The target is a glutamine amidotransferase from the Terrabacteria group.

Target sequence: MKPIIGVIPLWDDEKESIWMLPDYMNVLEDNNAIPIMFPLSTDKTNLDRCYDMVDGILFTGGHDINPKLYNQEKKEVCGVQCDKRDEMESYLFKKAIKDDKPILGICRGIQLFNALLGGTLYQDLPTEHSSEIKHTMIKPYNRGIHSVDILKSTPLYKIIDVDKLSVNSYHHQAIKDLAPSLVANAISEDGLIEAISMPNKKFVMAVQWHPEFLWKNSKENNLIIAEFIKYATK

Starting nanobody, numbered sequentially along the chain: QVQLQESGGGLVQPGGSLRLSCAASGSDFEEYVFGWYRQPPGKQREWVATIGIGGYTSYADSVKGRFAISRDNAKNTVYLQMNDLKPEDTAVYYCNAISATSNSWGQGTQVTVSS

A model of the two together, with the target as the first chain:
Amino acid sequence: MKPIIGVIPLWDDEKESIWMLPDYMNVLEDNNAIPIMFPLSTDKTNLDRCYDMVDGILFTGGHDINPKLYNQEKKEVCGVQCDKRDEMESYLFKKAIKDDKPILGICRGIQLFNALLGGTLYQDLPTEHSSEIKHTMIKPYNRGIHSVDILKSTPLYKIIDVDKLSVNSYHHQAIKDLAPSLVANAISEDGLIEAISMPNKKFVMAVQWHPEFLWKNSKENNLIIAEFIKYATK
Amino acid sequence: QVQLQESGGGLVQPGGSLRLSCAASGSDFEEYVFGWYRQPPGKQREWVATIGIGGYTSYADSVKGRFAISRDNAKNTVYLQMNDLKPEDTAVYYCNAISATSNSWGQGTQVTVSS
């Protein structure tokens, strides 16, 4: 039976609207899953009902994480937060970890997982981790612009079976201090942690790049999604 | 966790060469991705070069063709050969080591390129 994957909605501050990028949904459907979008809600009863309907959760990109979630004051260079997303995703994440429900984080998702488990973030890479590697690329996003090394003794290496992967990049924040319960799976050329896993869980992984823009033309990026769906399948 | 100690910095004229060394102590040298970073006066630390576990190398465009990173697993040492040095290469150079579970920095070595 096809697993149902709950997808965290995006928020548009200017239009005051919930929205979704199609490829977050399309990559799941092409991998034999049924994607459904969660409401943007902090009502725990409603969230529990939605949570119980899904076999896994995809944490999407979006707003910068509130620095208080990793015990820091907001710097001027930190972008805009979405408090509802922070609250909703924190709740769903904690529940999924406790229940060992499969979860995958993309972009913002890797940062959220790290922050909630006790790690920290660079609030702005240009000012805190200067590099000639561009981590905020211009369109089109369906191409690689830098590489990551895939660490051999990790779940990601087992999934994609390559030492190095060319990836896209659209982020100005990144993991600074890795949470103790997490394991780095991929390292960028300029030393950023770009993939993580949590040991002793069915599937808890996240990546800093955007496989949802690469999967049609990248076997390796599709395998990441396929593996997530595999562990969400009953 | 690995402990890192850089050496080999100094004063050199433009066009000269230096070789930086990063001695690593602790376990599992072969499990680390190593990098060199530099902090120019009054600026943030910036990436220079990386060498992966399998020996693959990457360089910032500003140093490509002039600098070479290497590793000697038998000596637990990473090197940065710096050729055709320019005044803009003046910085404190830091060694970095990242594994699946740790991220370590050295204390740095000063490189000064002046006429």
């Amino acid at each position: 039976m096809k697993p149902i994957i709950g997808v965290i909605p995006l928020w548009d501050d200017e239009k005051e609207s919930i929205w979704m990028l199609p490829d977050y949904m399309n990559v799941l459907e092409d991998n034999n899953a049924i994607p459904i979008m969660f409401p943007l809600s902090t009502d725990k009863t409603n969230l529990d009902r939605c949570y119980d309907m899904v076999d896994g959760i995809l944490f999407t990109g979006g707003h910068d994480i509130n620095p208080k979630l990793y015990n820091q004051e907001k710097k001027e260079v930190c972008g805009v937060q979405c408090d509802k997303r922070d609250e909703m995703e924190s709740y769903l994440f904690k529940k999924a970890i406790k229940d060992d429900k499969p979860i995958l984080g993309i972009c913002r998702g890797i940062q959220l997982f790290n922050a909630l488990l006790g790690g920290t973030l660079y609030q702005d890479l240009p000012t805190e981790h200067s590099s000639e590697i561009k981590h905020t690329m211009i369109k089109p996003y369906n191409r690689g612009i830098h590489s990551v090394d895939i660490l051999k003794s990790t779940p990601l290496y087992k999934i994609i079976d390559v030492d190095k992967l060319s990836v896209n990049s659209y982020h100005h924040q990144a993991i600074k201090d890795l949470a103790p319960s997490l394991v780095a799976n991929a390292i960028s050329e300029d030393g950023l942690i770009e993939a993580i896993s949590m040991p002793n869980k069915k599937f808890v992984m996240a990546v800093q790049w955007h496989p949802e823009f690469l999967w049609k033309n990248s076997k390796e990026n599709n395998l990441i999604i396929a593996e997530f769906i595999k562990y969400a399948t009953k | 966790q690995v402990q890192l100690q850089e050496s080999g910095g100094g004063l050199v004229q433009p066009g000269g060469s230096l070789r930086l060394s990063c001695a690593a102590s602790g376990s599992d040298f072969e499990e680390y991705v190593f990098g060199w970073y530099r902090q120019p006066p009054g600026k943030q630390r910036e990436w220079v070069a990386t060498i992966g576990i399998g020996g693959y190398t990457s360089y910032a465009d500003s140093v490509k063709g002039r600098f070479a990173i290497s590793r000697d697993n038998a000596k637990n040492t990473v090197y940065l050969q710096m050729n055709d040095l320019k005044p803009e290469d003046t910085a404190v150079y830091y060694c970095n080591a990242i594994s699946a579970t740790s991220n370590s920095w050295g204390q740095g070595t000063q490189v000064t390129v002046s006429s």

All structures and effects described here come from computation, and none has been measured in an experiment.

The first round combines E31L, T50A and I98S in the nanobody, and predicted binding is greatly reduced. In the starting design, T50 in CDR2 hydrogen-bonds to the backbone of target E189, I98 in CDR3 rests against target I187 and G191, and E31 in CDR1 has no stable partner. The variant cannot be placed reliably on the target. Losing the hydroxyl or the hydrophobic side chain could be responsible, but the substitutions cannot be judged separately. The starting design remains the current lead.

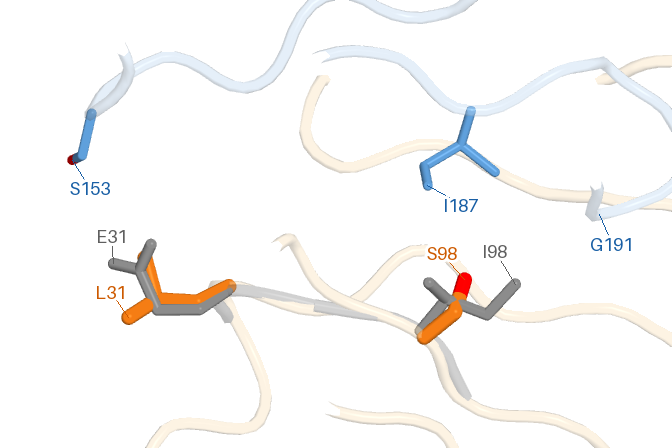
I98S and E31L, overlaid on the earlier pose near target S153, I187 and G191, with old side chains in gray, new ones in orange and target residues in blue. The close-ups each come from a single predicted structure, whose polar contacts are dashed; only those that persist from model to model count as bonds in the text.

Round two introduces A100Y in CDR3, and this variant is predicted to bind far better, becoming the current lead. The alanine makes a main-chain hydrogen bond with target A184, whereas the tyrosine lies against target S153, T154, P155 and V183. The whole nanobody also shifts. In its framework, Q44 gains a hydrogen bond to target K176, R45 a salt bridge to target D177, and W47 contact with target H129. In exchange, Y37, Q44 and W47 lose hydrogen bonds to the target backbone at D190, T127 and S130, respectively. The gain may therefore owe as much to the new pose as to the ring itself.

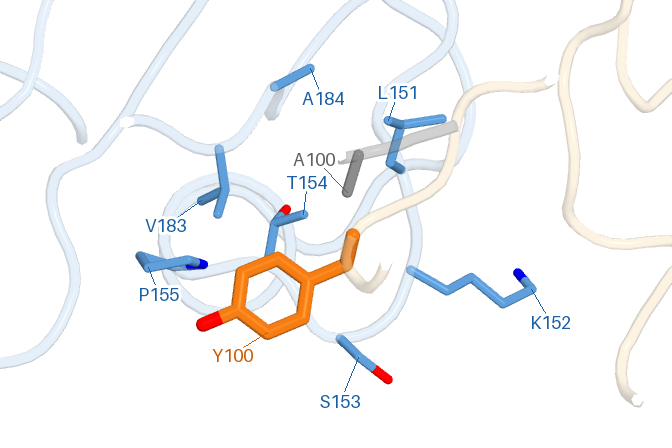
A100Y beside target S153, T154, P155, V183 and A184.

With I98R in round three, predicted affinity is much lower, and the substitution is dropped. In the current lead, I98 sits against target I187 and I193; with arginine, no dependable pose emerges. A long, charged side chain is probably a poor partner for two isoleucines, which cannot compensate it for the water it gives up.

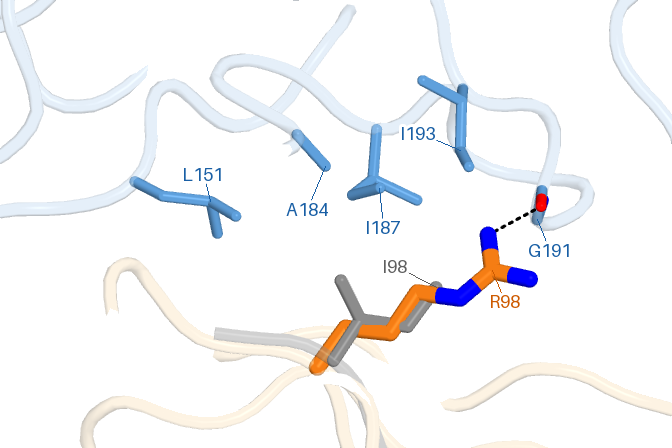
I98R with target I187, G191 and I193.

Round four makes G52S, Y56F and S99D together, and the variant is predicted to bind far worse. The contacts hardly explain this. Residue 52 still grazes target D149, residue 56 still lies against target E189, and residue 99 brushes target A184 as well as L151. Elsewhere, Y100 loses contact with target V183. No single substitution can be blamed, and none is kept.

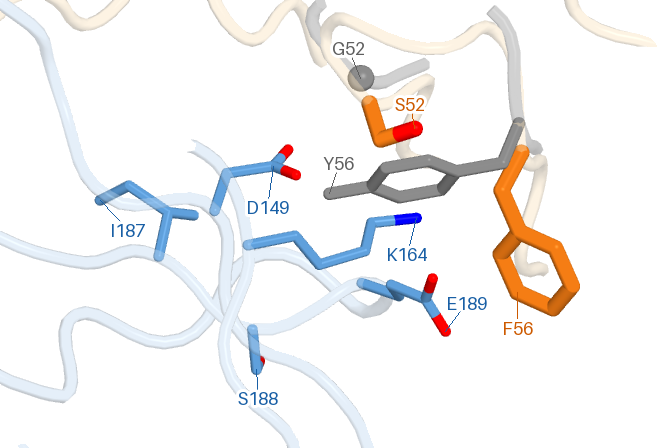
Y56F and G52S near target D149, K164 and E189.

In round five, I53V in CDR2 leaves predicted binding essentially unchanged. The isoleucine only skims target D149 and L151, and valine keeps the light contact with D149. The missing methyl group seems to contribute little, and the current lead retains I53.

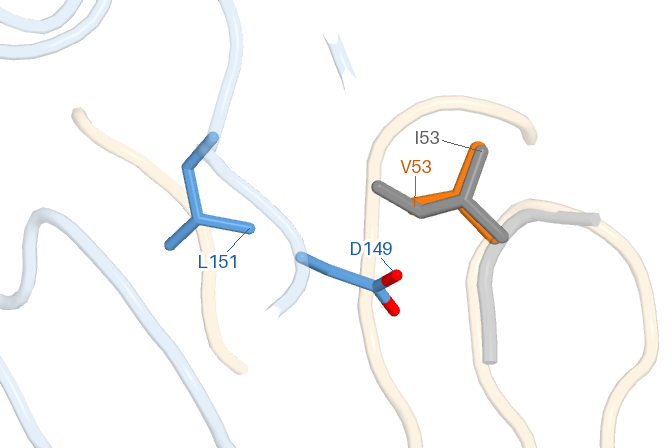
I53V beside target D149 and L151.

Round six tries I53Y at the same position, and predicted binding is reduced. The tyrosine presses against target D149 and L151, which the isoleucine scarcely reaches. The added contact does not account for the loss, although a bulky ring may be costly to accommodate beside an aspartate that favors hydration. The substitution is set aside.

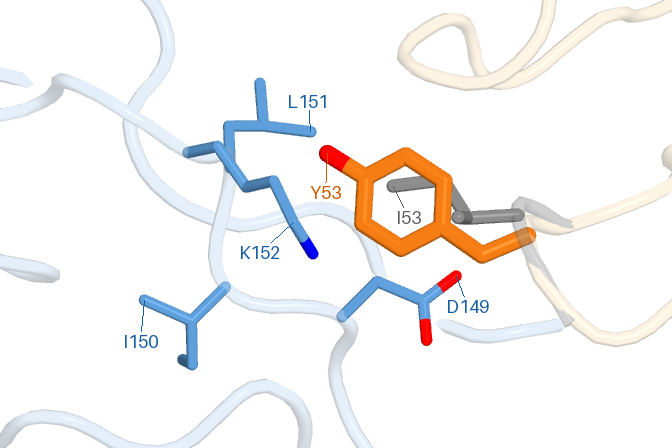
I53Y with target D149, I150, L151 and K152.

G52R, S99D and Y100E follow in round seven, giving a much lower predicted affinity. In the current lead, G52 and S99 make only glancing contact with target D149 and L151, respectively, while Y100 covers target S153 to P155 and V183. The variant has no reliable pose and is discarded. Two adjacent carboxylates may suit that uncharged patch poorly, but the arginine could also contribute.

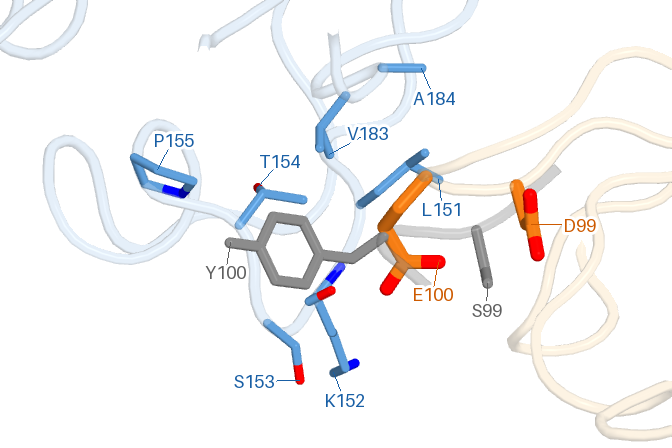
Y100E and S99D near target L151, S153, P155 and V183.

Round eight makes S58A in CDR2, and predicted binding is improved. Serine and alanine both sit against target D190, so the contacts offer no clear cause. One possibility is that the serine hydroxyl, which has no hydrogen bond to the target in this pose, is partly buried without compensation. The A58 variant becomes the current lead.

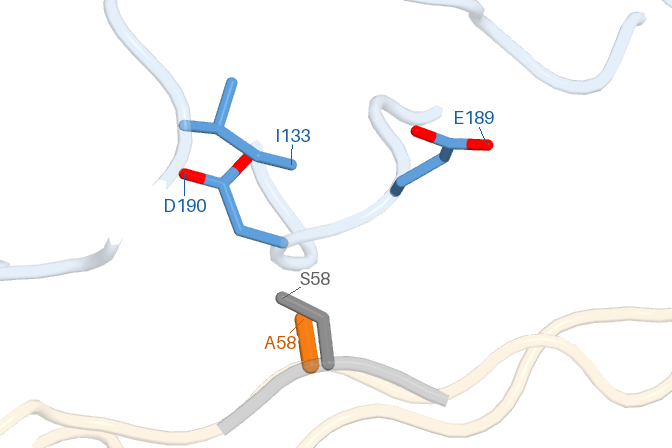
S58A with target I133, E189 and D190.

In round nine, I98R is made on this new background, and the variant is predicted to bind far worse. This time the arginine can be placed: it hydrogen-bonds to the backbone of target G191 and touches I193, but the isoleucine's contact with target I187 is gone. A polar bond apparently cannot replace the hydrophobic fit, and I98 stays.

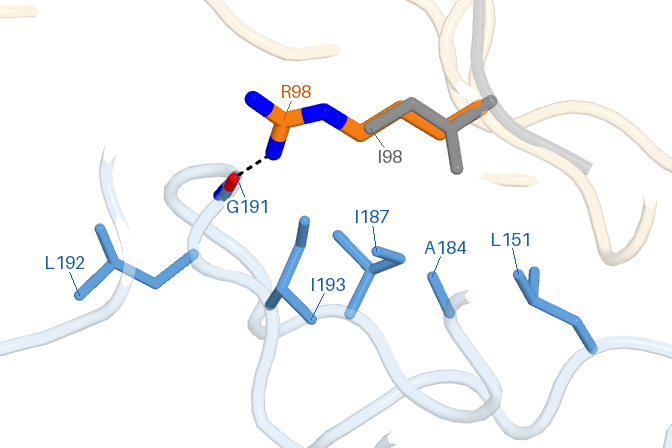
I98R among target I187, G191, L192 and I193.

Round ten introduces G54Q in CDR2, which lowers predicted affinity and is not carried forward. The glycine has no persistent target contact, and the glutamine only just reaches target D163. So faint a contact explains little; the loop may instead benefit from the backbone freedom of glycine.

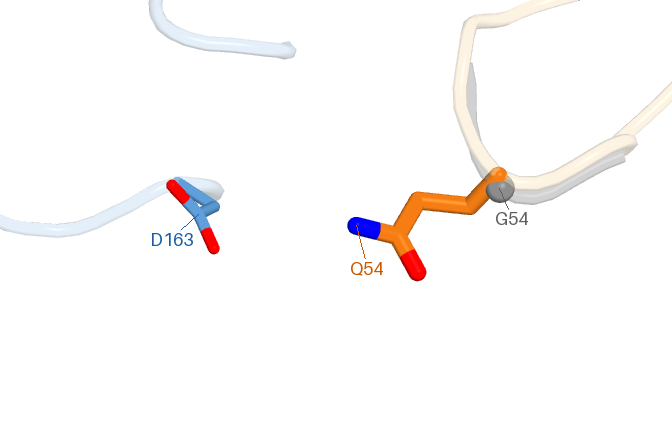
G54Q near target D163.

Round eleven combines E31D, G52R and Y100S, and predicted binding is reduced. E31 in the current lead rests on target K152, a contact the shorter aspartate does not hold. R52 forms a salt bridge with target D149 and meets E189, but also brings its positive charge close to target K164. S100 retains only target S153 among the tyrosine's partners. Meanwhile, I53 loses its backbone hydrogen bond to target D149, and Y56 its contact with target E189. The new salt bridge may thus come at the expense of neighboring CDR2 contacts, though the substitutions are not isolated. The current lead is unchanged.

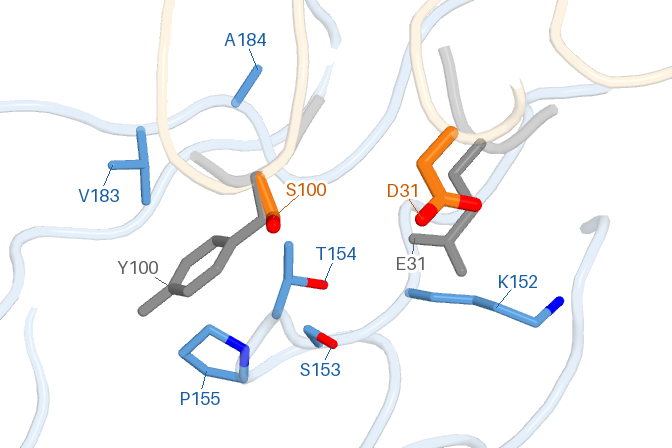
Y100S and E31D beside target K152, S153, P155 and V183.

I53Y returns in round twelve, now alongside A58, and again the variant is predicted to bind worse. Here I53 lies against target D149 and hydrogen-bonds to it through the main chain. Tyrosine trades both interactions for contact with target L151 and a hydrogen bond to the backbone of target K152. Both tests suggest that this position suits an aliphatic side chain better than a large aromatic one, and I53 is retained.

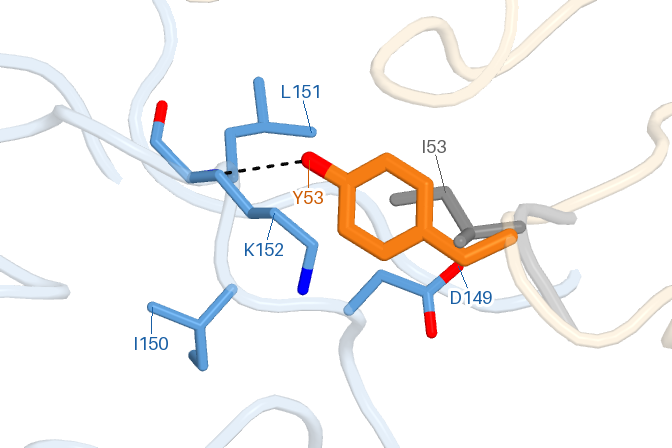
I53Y alongside the target segment from D149 to K152.

Round thirteen places V33Y in CDR1, and predicted affinity is sharply lower. The valine contacts target I187. Tyrosine keeps that contact, adds target L151 and D149, and hydrogen-bonds to the latter. However, E31 loses its contact with target K152, and I53 its backbone bond to target D149. The ring plausibly displaces its neighbors from their partners, and the substitution is rejected.

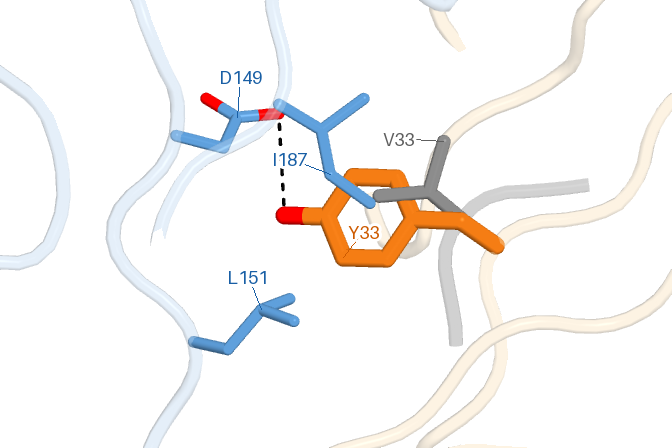
V33Y with target D149, L151 and I187.

Round fourteen brings together I53L, Y56T and Y100A, and the variant is predicted to bind better, making it the current lead. L53 preserves both the packing and the backbone hydrogen bond with target D149. Y56 hydrogen-bonds to target D149 and lies against D149, K164 and E189, whereas the smaller T56 hydrogen-bonds to K164 and stays against E189. A100 touches only target S153. The gain cannot be assigned to one substitution, but the framework contacts acquired in round two survive the return to alanine, suggesting that this background does not need Y100 to hold the pose.

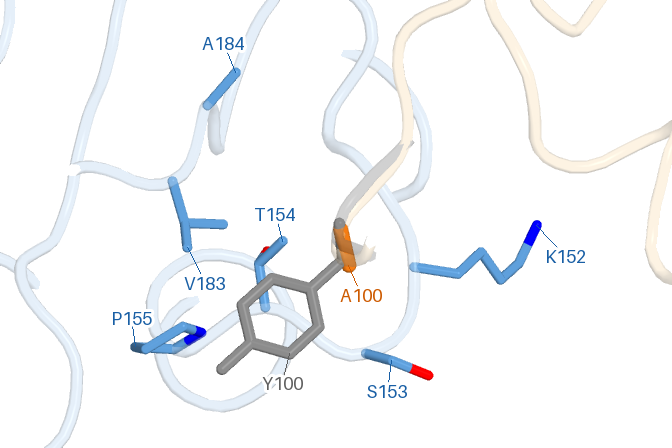
Y100A near target S153, T154, P155 and V183.

This variant is the best design overall and is predicted to bind far better than the starting nanobody, with a confidently modelled interface. It differs from the start by I53L, Y56T and S58A, all in CDR2.

Final sequence: QVQLQESGGGLVQPGGSLRLSCAASGSDFEEYVFGWYRQPPGKQREWVATIGLGGTTAYADSVKGRFAISRDNAKNTVYLQMNDLKPEDTAVYYCNAISATSNSWGQGTQVTVSS

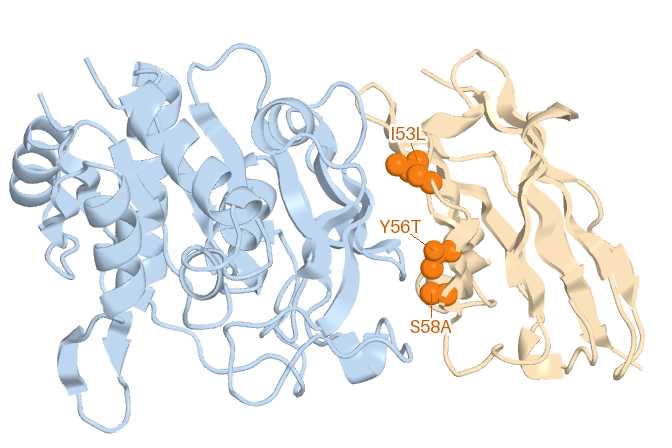
The final complex, with the target in pale blue, the nanobody in pale orange and the side chains that differ from the start as orange spheres.

The predictions favor a binder that meets target I187 and I193 with aliphatic side chains, supplied by I98 and, against I187, V33. In CDR2, they favor an aliphatic residue at 53 whose backbone bonds to target D149, and alanine at 58 against target D190. Threonines at 50 and 56 fit beside target E189, with T56 also bonding to target K164. Position 100 can be tyrosine or alanine, depending on the background.

Around these positions, the favored design places E31 against target K152 and draws heavily on its framework: Q44 and R45 pair with target K176 and D177, W47 covers target H129, S131 and D190, D61 hydrogen-bonds to target S130, and K64 forms a salt bridge with target E132. These framework roles are seen in the model but untested by substitution. The predictions disfavor arginine at 98, tyrosine at 33 or 53, and glutamine at 54, and, less certainly because they appear only in combinations, new charges at 52, 99 and 100. On this target, preserving existing contacts tends to serve predicted binding better than adding new ones that displace them.